# Mutating a minibinder against an N-acetyltransferase domain

The binder covered a surface made mostly of loops: the target's N-terminus, a turn between two strands, and a nearby glycine-containing loop. The target was an N-acetyltransferase domain-containing protein from Alphaproteobacteria, and the 89-residue minibinder faced it with a four-stranded sheet. All structures and binding outcomes here were computed, and none was measured.

Target sequence: MIPGVTVRDMTAADLDAARGLIDQLGYDIPADEMERRFRAVTEADGHHALMVAELDGGIVGLLHIFARPALEKPVEALVQSLVVDQTLRGSGIGRALMDRAEGWARGRGLESVTLHTRATRAEARAFYRALGYDEVAEAMLMRKTLHPE

Starting binder: SLMKEIRKLSNLTLEEIKIKAKEVEESVKKQGYKNVKINLYPNGKRLFIILRAKVEKEGKKYRVLVPARAEKEDGKYVIKAVRKYVTPA

Each mutant was made from, and compared with, the working design, meaning the best design up to that point.

## Y85W and T87N

On binder strand 4, Tyr85 lay against target Gly58, Val60 and Asp85, hydrogen bonding to the last, while binder Thr87 touched target Gly57. When Y85W and T87N were introduced, predicted binding improved.

Trp85 kept the same neighbors without the hydrogen bond, and Asn87 added a bond to the target's Gly57 backbone. The broader ring or the new bond may have helped. Both mutations entered the working design.

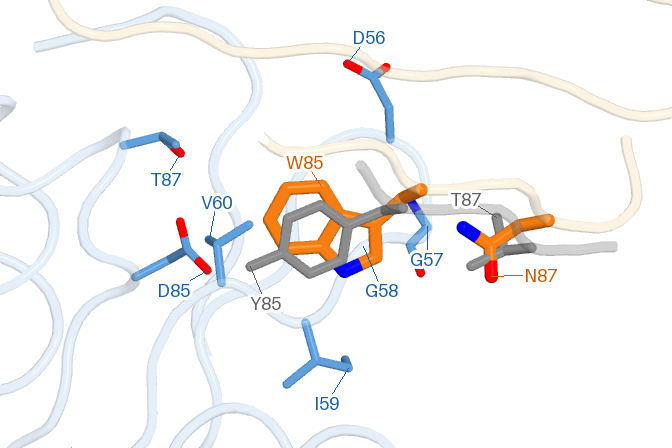
Y85W and T87N near target Gly57, Gly58, Val60 and Asp85, with old side chains in gray, new ones in orange and target residues in blue. Each close-up shows one of several predicted models, with close polar atoms joined by dashes; only those that persist from model to model count as bonds in the text.

## R83G and W85L

Binder Arg83, on strand 4, formed a salt bridge with target Asp85 and touched target Thr87, while Trp85 covered target Gly58, Val60 and Asp85. With R83G and W85L applied, modelled binding was roughly maintained.

Gly83 lost the salt bridge, and Leu85 reached only target Gly58. The contacts did not explain why these losses cost so little. Neither mutation was kept.

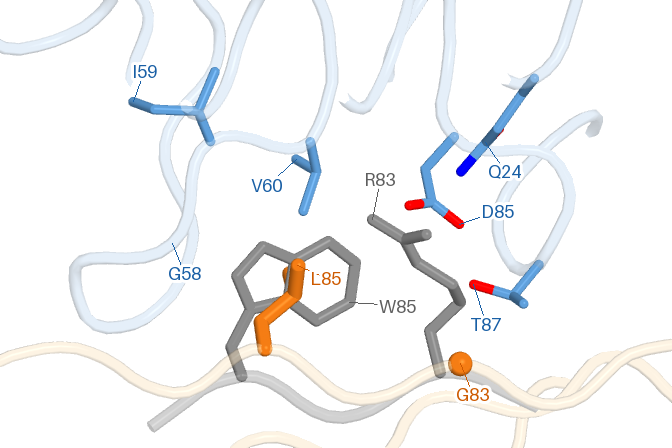
R83G and W85L beside target Gly58, Val60, Asp85 and Thr87.

## Y41M and N43I

On binder strand 1, Tyr41 rested on target Ile2 and Pro3, and Asn43 hydrogen bonded to the target's Gly90 backbone. Together, Y41M and N43I hardly moved predicted binding.

Met41 kept the tyrosine's partners, while Ile43 exchanged the hydrogen bond for contact with target Ser91. Binder Phe48 left target Ile2, but binder Arg46 and Arg52 gained bonds to the target backbone, possibly compensating. The working design stayed unchanged.

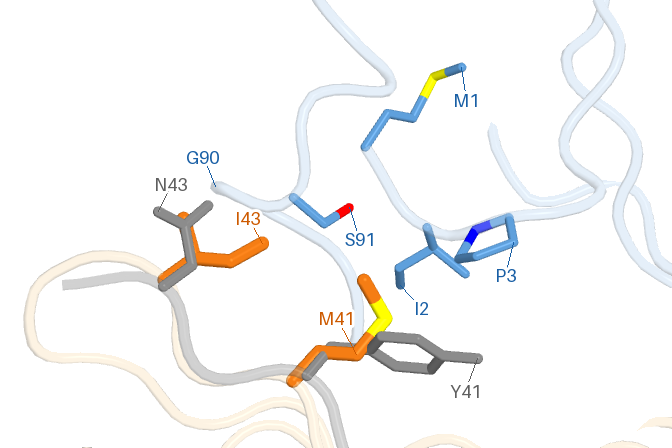
Y41M and N43I with target Ile2, Pro3, Gly90 and Ser91.

## N87L

Binder Asn87 touched target Gly57 and bonded to its backbone. According to the model, N87L likely had little effect on binding.

Leu87 lay against target Gly57 and Gly58, binder Trp85 lost contact with Gly58, and binder Arg63 bonded to the target's Asp56 backbone. The asparagine's hydrogen bond thus seemed replaceable, although Asn87 was retained.

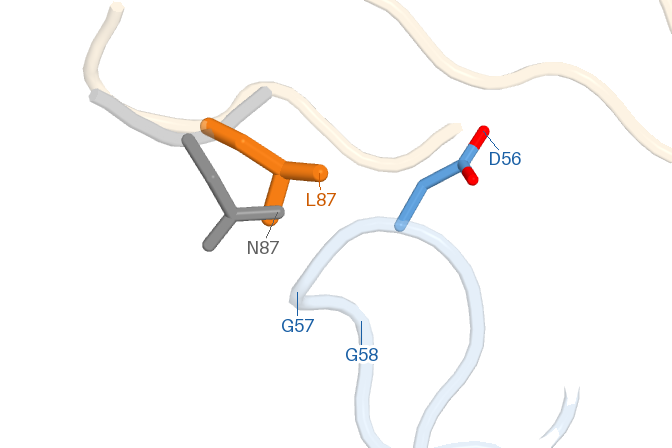
N87L beside target Asp56, Gly57 and Gly58.

## W85H

Binder Trp85 spanned target Gly58, Val60 and Asp85. Our calculations indicated that W85H was about neutral toward complex formation.

His85 gave up that packing but hydrogen bonded to target Asp85, and binder Arg83 reached target Gln24. These gains may have offset the smaller ring. Trp85 stayed.

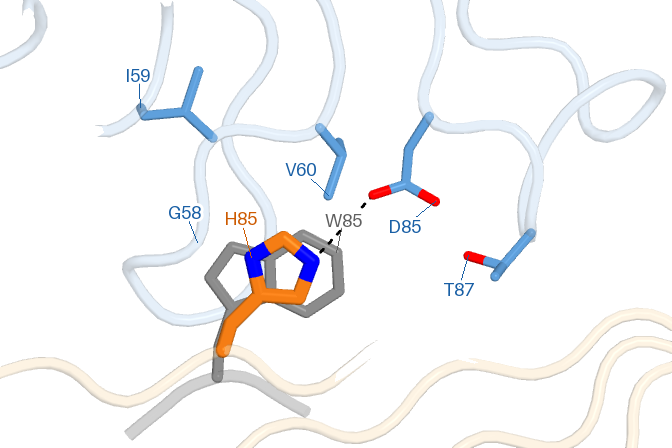
W85H near target Gly58, Val60 and Asp85.

## Y41F, N43D, R46Y and R52E

Binder Tyr41 touched target Ile2 and Pro3, and binder Asn43 bonded to target Gly90. On binder strand 2, Arg46 and Arg52 formed salt bridges with target Glu123 and Asp56, respectively. The computed binding outlook for the four mutations was strongly negative.

Phe41 kept its neighbors, Asp43 lost the hydrogen bond, and Tyr46 settled against target Gly90. Glu52 placed a negative charge beside target Asp56. That repulsion was a plausible cause, though it was not tested alone. The mutant was dropped.

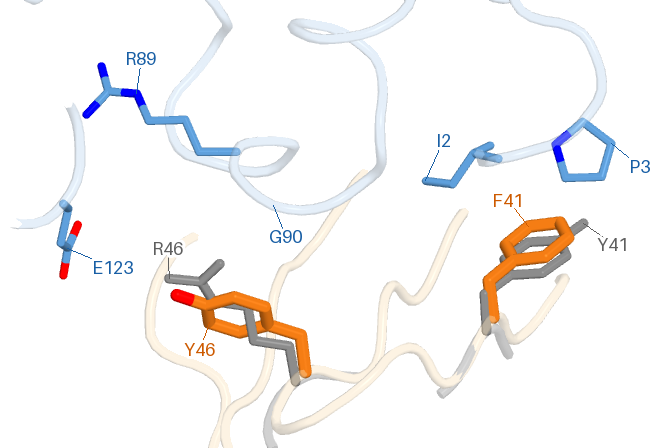
Y41F and R46Y with target Ile2, Pro3, Gly90 and Glu123.

## R46L

Binder Arg46 paired with target Glu123. When R46L was introduced into the working design, predicted binding improved.

Leu46 only grazed target Arg89 and Gly90, and binder Arg69 moved its hydrogen bond from the backbone of target Gln86 to that of Arg89. Exposed salt bridges often contribute little, and removing a positive charge near target Arg89 may have helped. Leu46 was carried forward.

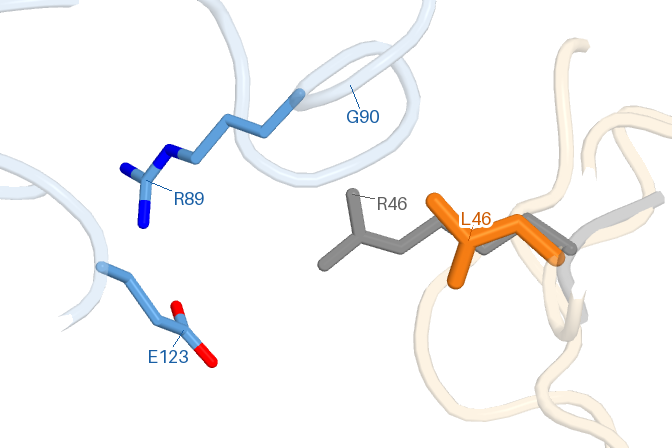
R46L near target Arg89, Gly90 and Glu123.

## F48V, R69L, R83Q and W85Y

Phe48, on binder strand 2, contacted target Ile2 and the loop from Leu88 to Ser91. Binder Arg69, on strand 3, engaged target Thr87 and Arg89; binder Arg83 paired with target Asp85; and binder Trp85 covered target Gly58, Val60 and Asp85. With all four mutations applied, modelled binding was reduced.

Val48 reached only target Ile2 and Leu88, Leu69 lost the backbone bond, and Gln83 lost the salt bridge. New links from binder Tyr85 to target Asp85 and binder Glu71 to target Arg89 apparently fell short of compensating. None of the mutations was kept.

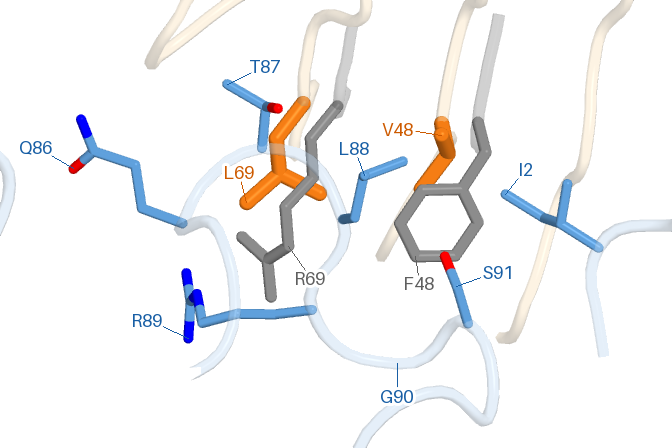
F48V and R69L against target Ile2 and the loop from Gln86 to Ser91.

## I6V and F48H

Ile6, in binder helix 1, had no lasting target contact, whereas Phe48 bridged target Ile2 and the Leu88 to Ser91 loop. The model suggested that I6V with F48H likely diminished binding greatly.

The binder adopted a different pose, with His48 touching target Leu21 and bonding to target Asp85. A polar ring probably suited the original site poorly, although an effect of I6V could not be excluded. Both were discarded.

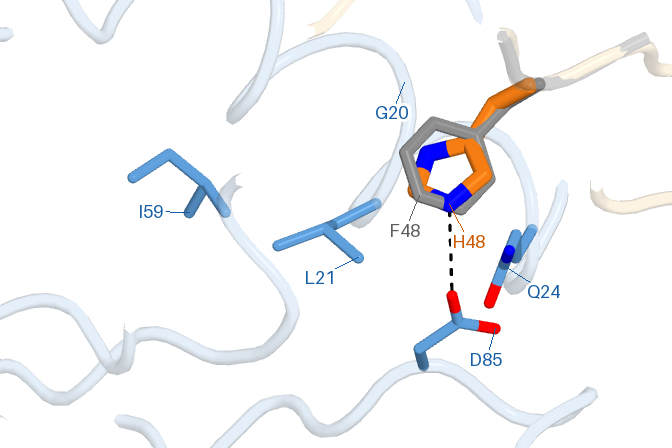
F48H near target Leu21 and Asp85, with the old binder superimposed on the new pose.

## K4E, I17T, P67A and V82A

Lys4 and Ile17, in the binder's helices, made no persistent target contact. Pro67 on binder strand 3 touched target Thr87 and Leu88, and Val82 on strand 4 brushed that same threonine. This set was predicted to improve binding.

Ala67 kept only target Leu88, and the other three positions gained no contacts. Elsewhere, binder Arg52 and Trp85 bonded to the backbones of target Pro3 and Ile59, respectively. Proline fits strands poorly, so its removal may have let the sheet settle, but no mutation was isolated. All four were carried forward.

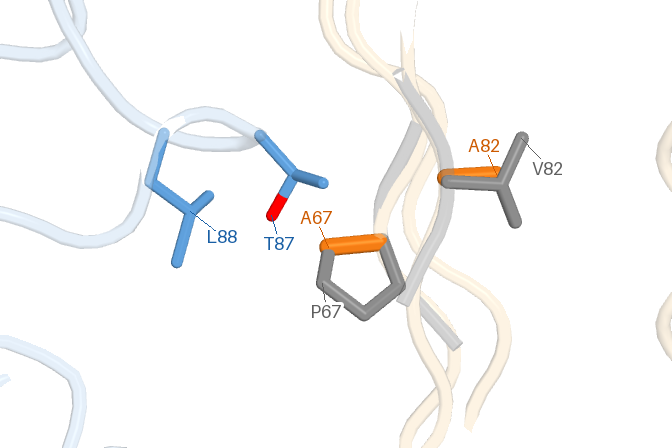
P67A and V82A beside target Thr87 and Leu88.

## A81V

Ala81, on binder strand 4, sat against target Gln86 and Thr87. Our calculations indicated that A81V was essentially neutral toward complex formation.

Val81 touched the same pair, suggesting room for extra bulk but no reward for it. Ala81 stayed.

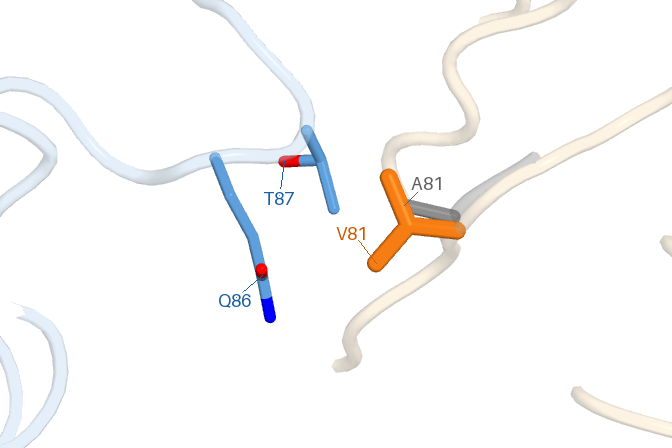
A81V against target Gln86 and Thr87.

## W85Y and N87T

Binder Trp85 covered target Gly58, Val60 and Asp85 and bonded to the Ile59 backbone, while binder Asn87 bonded to target Gly57. For W85Y with N87T, which restored the starting residues, the predicted binding outlook was strongly negative.

Tyr85 hydrogen bonded to target Asp85, and binder Thr87 still touched target Gly57, but both backbone bonds vanished. Losing them together may explain the decline. The working design was unchanged.

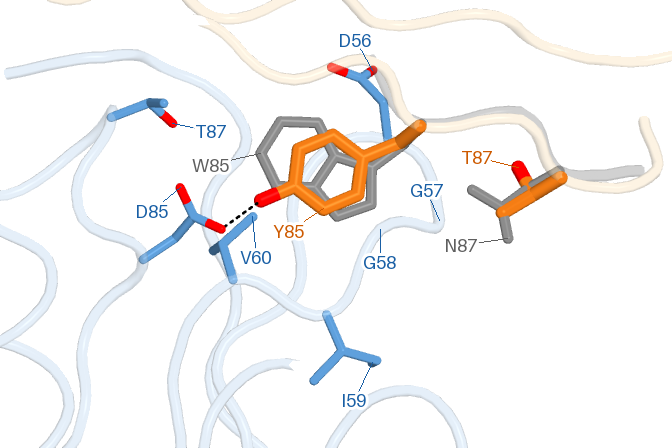
W85Y and N87T near target Gly57, Ile59, Val60 and Asp85.

## Y41W, F48I, A68N and A81T

Binder Tyr41 touched target Ile2 and Pro3, and binder Phe48 spanned target Ile2 and Leu88 to Ser91. Binder Ala68, on strand 3, grazed target Thr87, while binder Ala81 met target Gln86 and Thr87. When these mutations were introduced, predicted binding weakened sharply.

Trp41 shifted onto target Met1, Ile2 and Ser91, and Ile48 retained only target Leu88 and Ser91. Asn68 and Thr81 made only glancing contact, and binder Trp85 gained target Leu88 but lost its Ile59 bond. Disturbed packing across the sheet was a possible cause. The set was dropped.

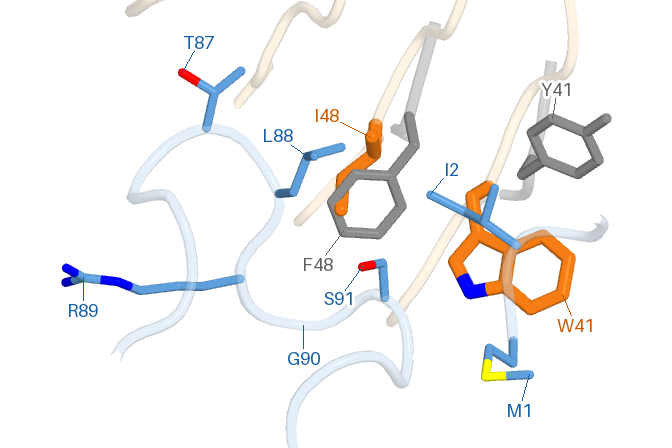
F48I and Y41W with target Met1, Ile2, Leu88 and Ser91.

## I50V and R63Y

Ile50, on binder strand 2, leaned on target Ile2, and Arg63, on binder strand 3, skimmed target Asp56 and Gly57. With I50V and R63Y applied, expected binding was reduced.

Val50 scarcely reached target Ile2, and Tyr63 held no stable contact. Thinner hydrophobic packing may have been responsible, as might the loss of a positive charge near target Asp56. Neither was kept.

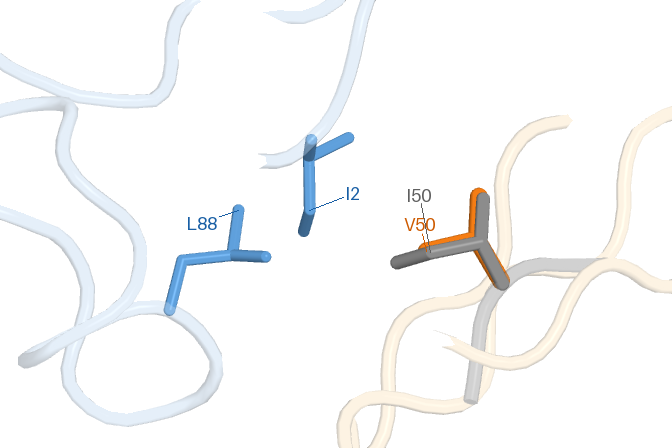
I50V near target Ile2 and Leu88.

## L40I, P42I, L46R and W85Y

Leu40 and Pro42, on binder strand 1, had no regular target partners. Binder Leu46 grazed target Arg89 and Gly90, and binder Trp85 engaged target Gly58 to Val60 and Asp85. The combination was predicted to impair binding severely.

Arg46 regained target Glu123 and bonded to the target's Arg89 backbone, while binder Arg69 returned to target Gln86. Tyr85 bonded to target Asp85 in place of Ile59. These reversions probably contributed, though the two isoleucines, still off the interface, might have altered the strand. All were discarded.

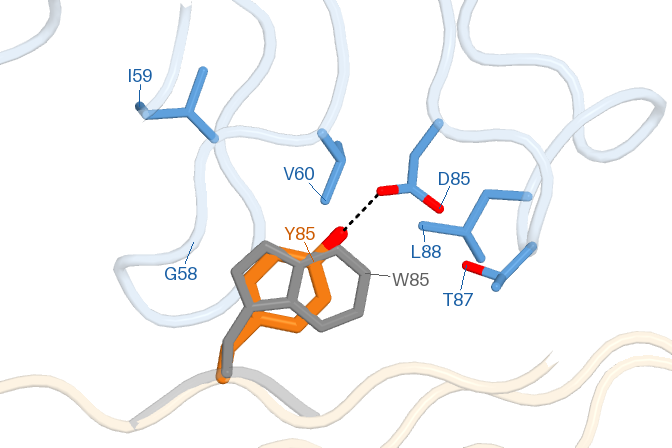
W85Y beside target Gly58, Ile59, Val60 and Asp85.

## F48L

Binder Phe48 lay across target Ile2 and Leu88 to Ser91. By the model's account, F48L likely diminished binding.

Leu48 touched only target Ser91. Binder Asn43 lost its bond to target Gly90 and binder Ala81 lost target Thr87, although binder Trp85 gained target Leu88. This single mutation suggested that the site favored a broad, flat ring over hydrophobicity alone. Phe48 stayed.

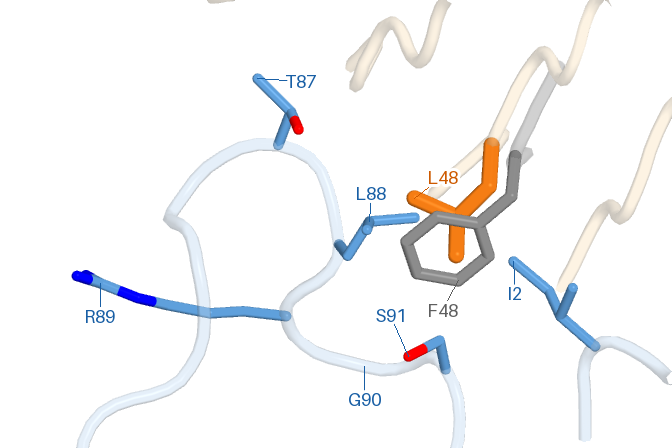
F48L against target Ile2 and the loop from Thr87 to Ser91.

## A82S

Binder Ala82 made marginal contact with target Thr87. Our calculations indicated that A82S was about neutral toward complex formation.

Ser82 remained just as peripheral, which probably explained the tolerance. It was not adopted.

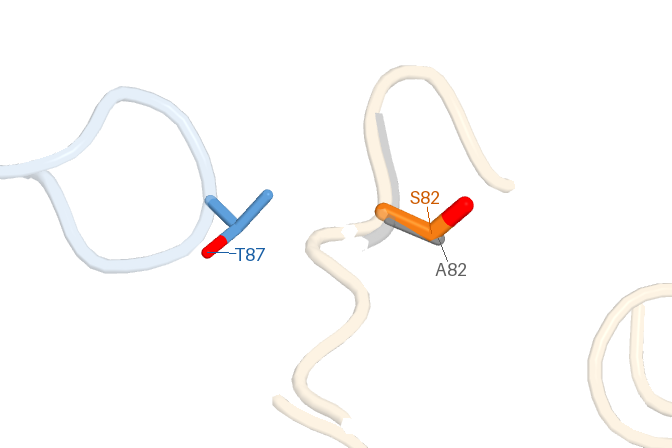
A82S beside target Thr87.

## The resulting design

The best design combined K4E, I17T, R46L, P67A, V82A, Y85W and T87N. It was predicted to bind far better than the start, and its interface was modelled with confidence.

Final binder: SLMEEIRKLSNLTLEETKIKAKEVEESVKKQGYKNVKINLYPNGKLLFIILRAKVEKEGKKYRVLVAARAEKEDGKYVIKAARKWVNPA

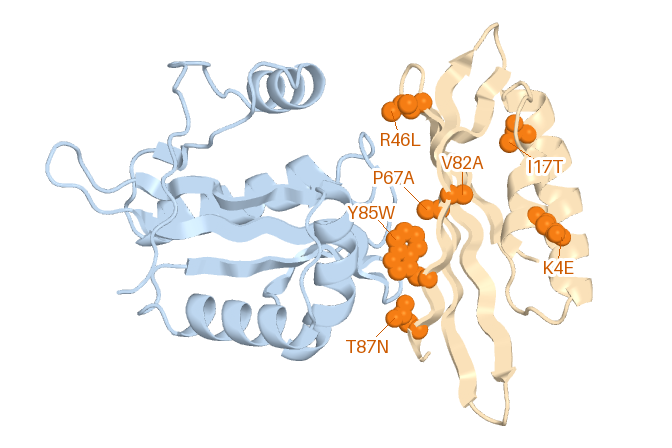
The final complex, with the target in pale blue, the binder in pale orange and side chains that differ from the start as orange spheres.

## What this target wants from a binder

The predictions favored a sheet that covered the target's loops with aromatic rings and hydrogen bonded to their exposed backbone. Binder Phe48 was the clearest anchor: every mutant replacing it fared worse, although only leucine was tested alone. Binder Tyr41 and Ile50 supplied further hydrophobic cover for target Ile2.

At the target's Gly57 to Val60 stretch, binder Trp85 with Asn87 was preferred to tyrosine with threonine in both directions of exchange, though His85 or Leu87 was tolerated in an earlier working design. Binder Arg52 complemented target Asp56, while binder Asn43 and Arg69 bonded to the backbones of target Gly90 and Arg89. Leucine was preferred to arginine at binder position 46, and Ala67 was favored as part of a group.

Salt bridges were an unreliable guide, since those of binder Arg46 and Arg83 appeared dispensable. The predictions argued against aliphatic or polar replacements for binder Phe48 and, less certainly because they came in combinations, against an acid at binder position 52, a shorter side chain at 50 and tyrosine at 85.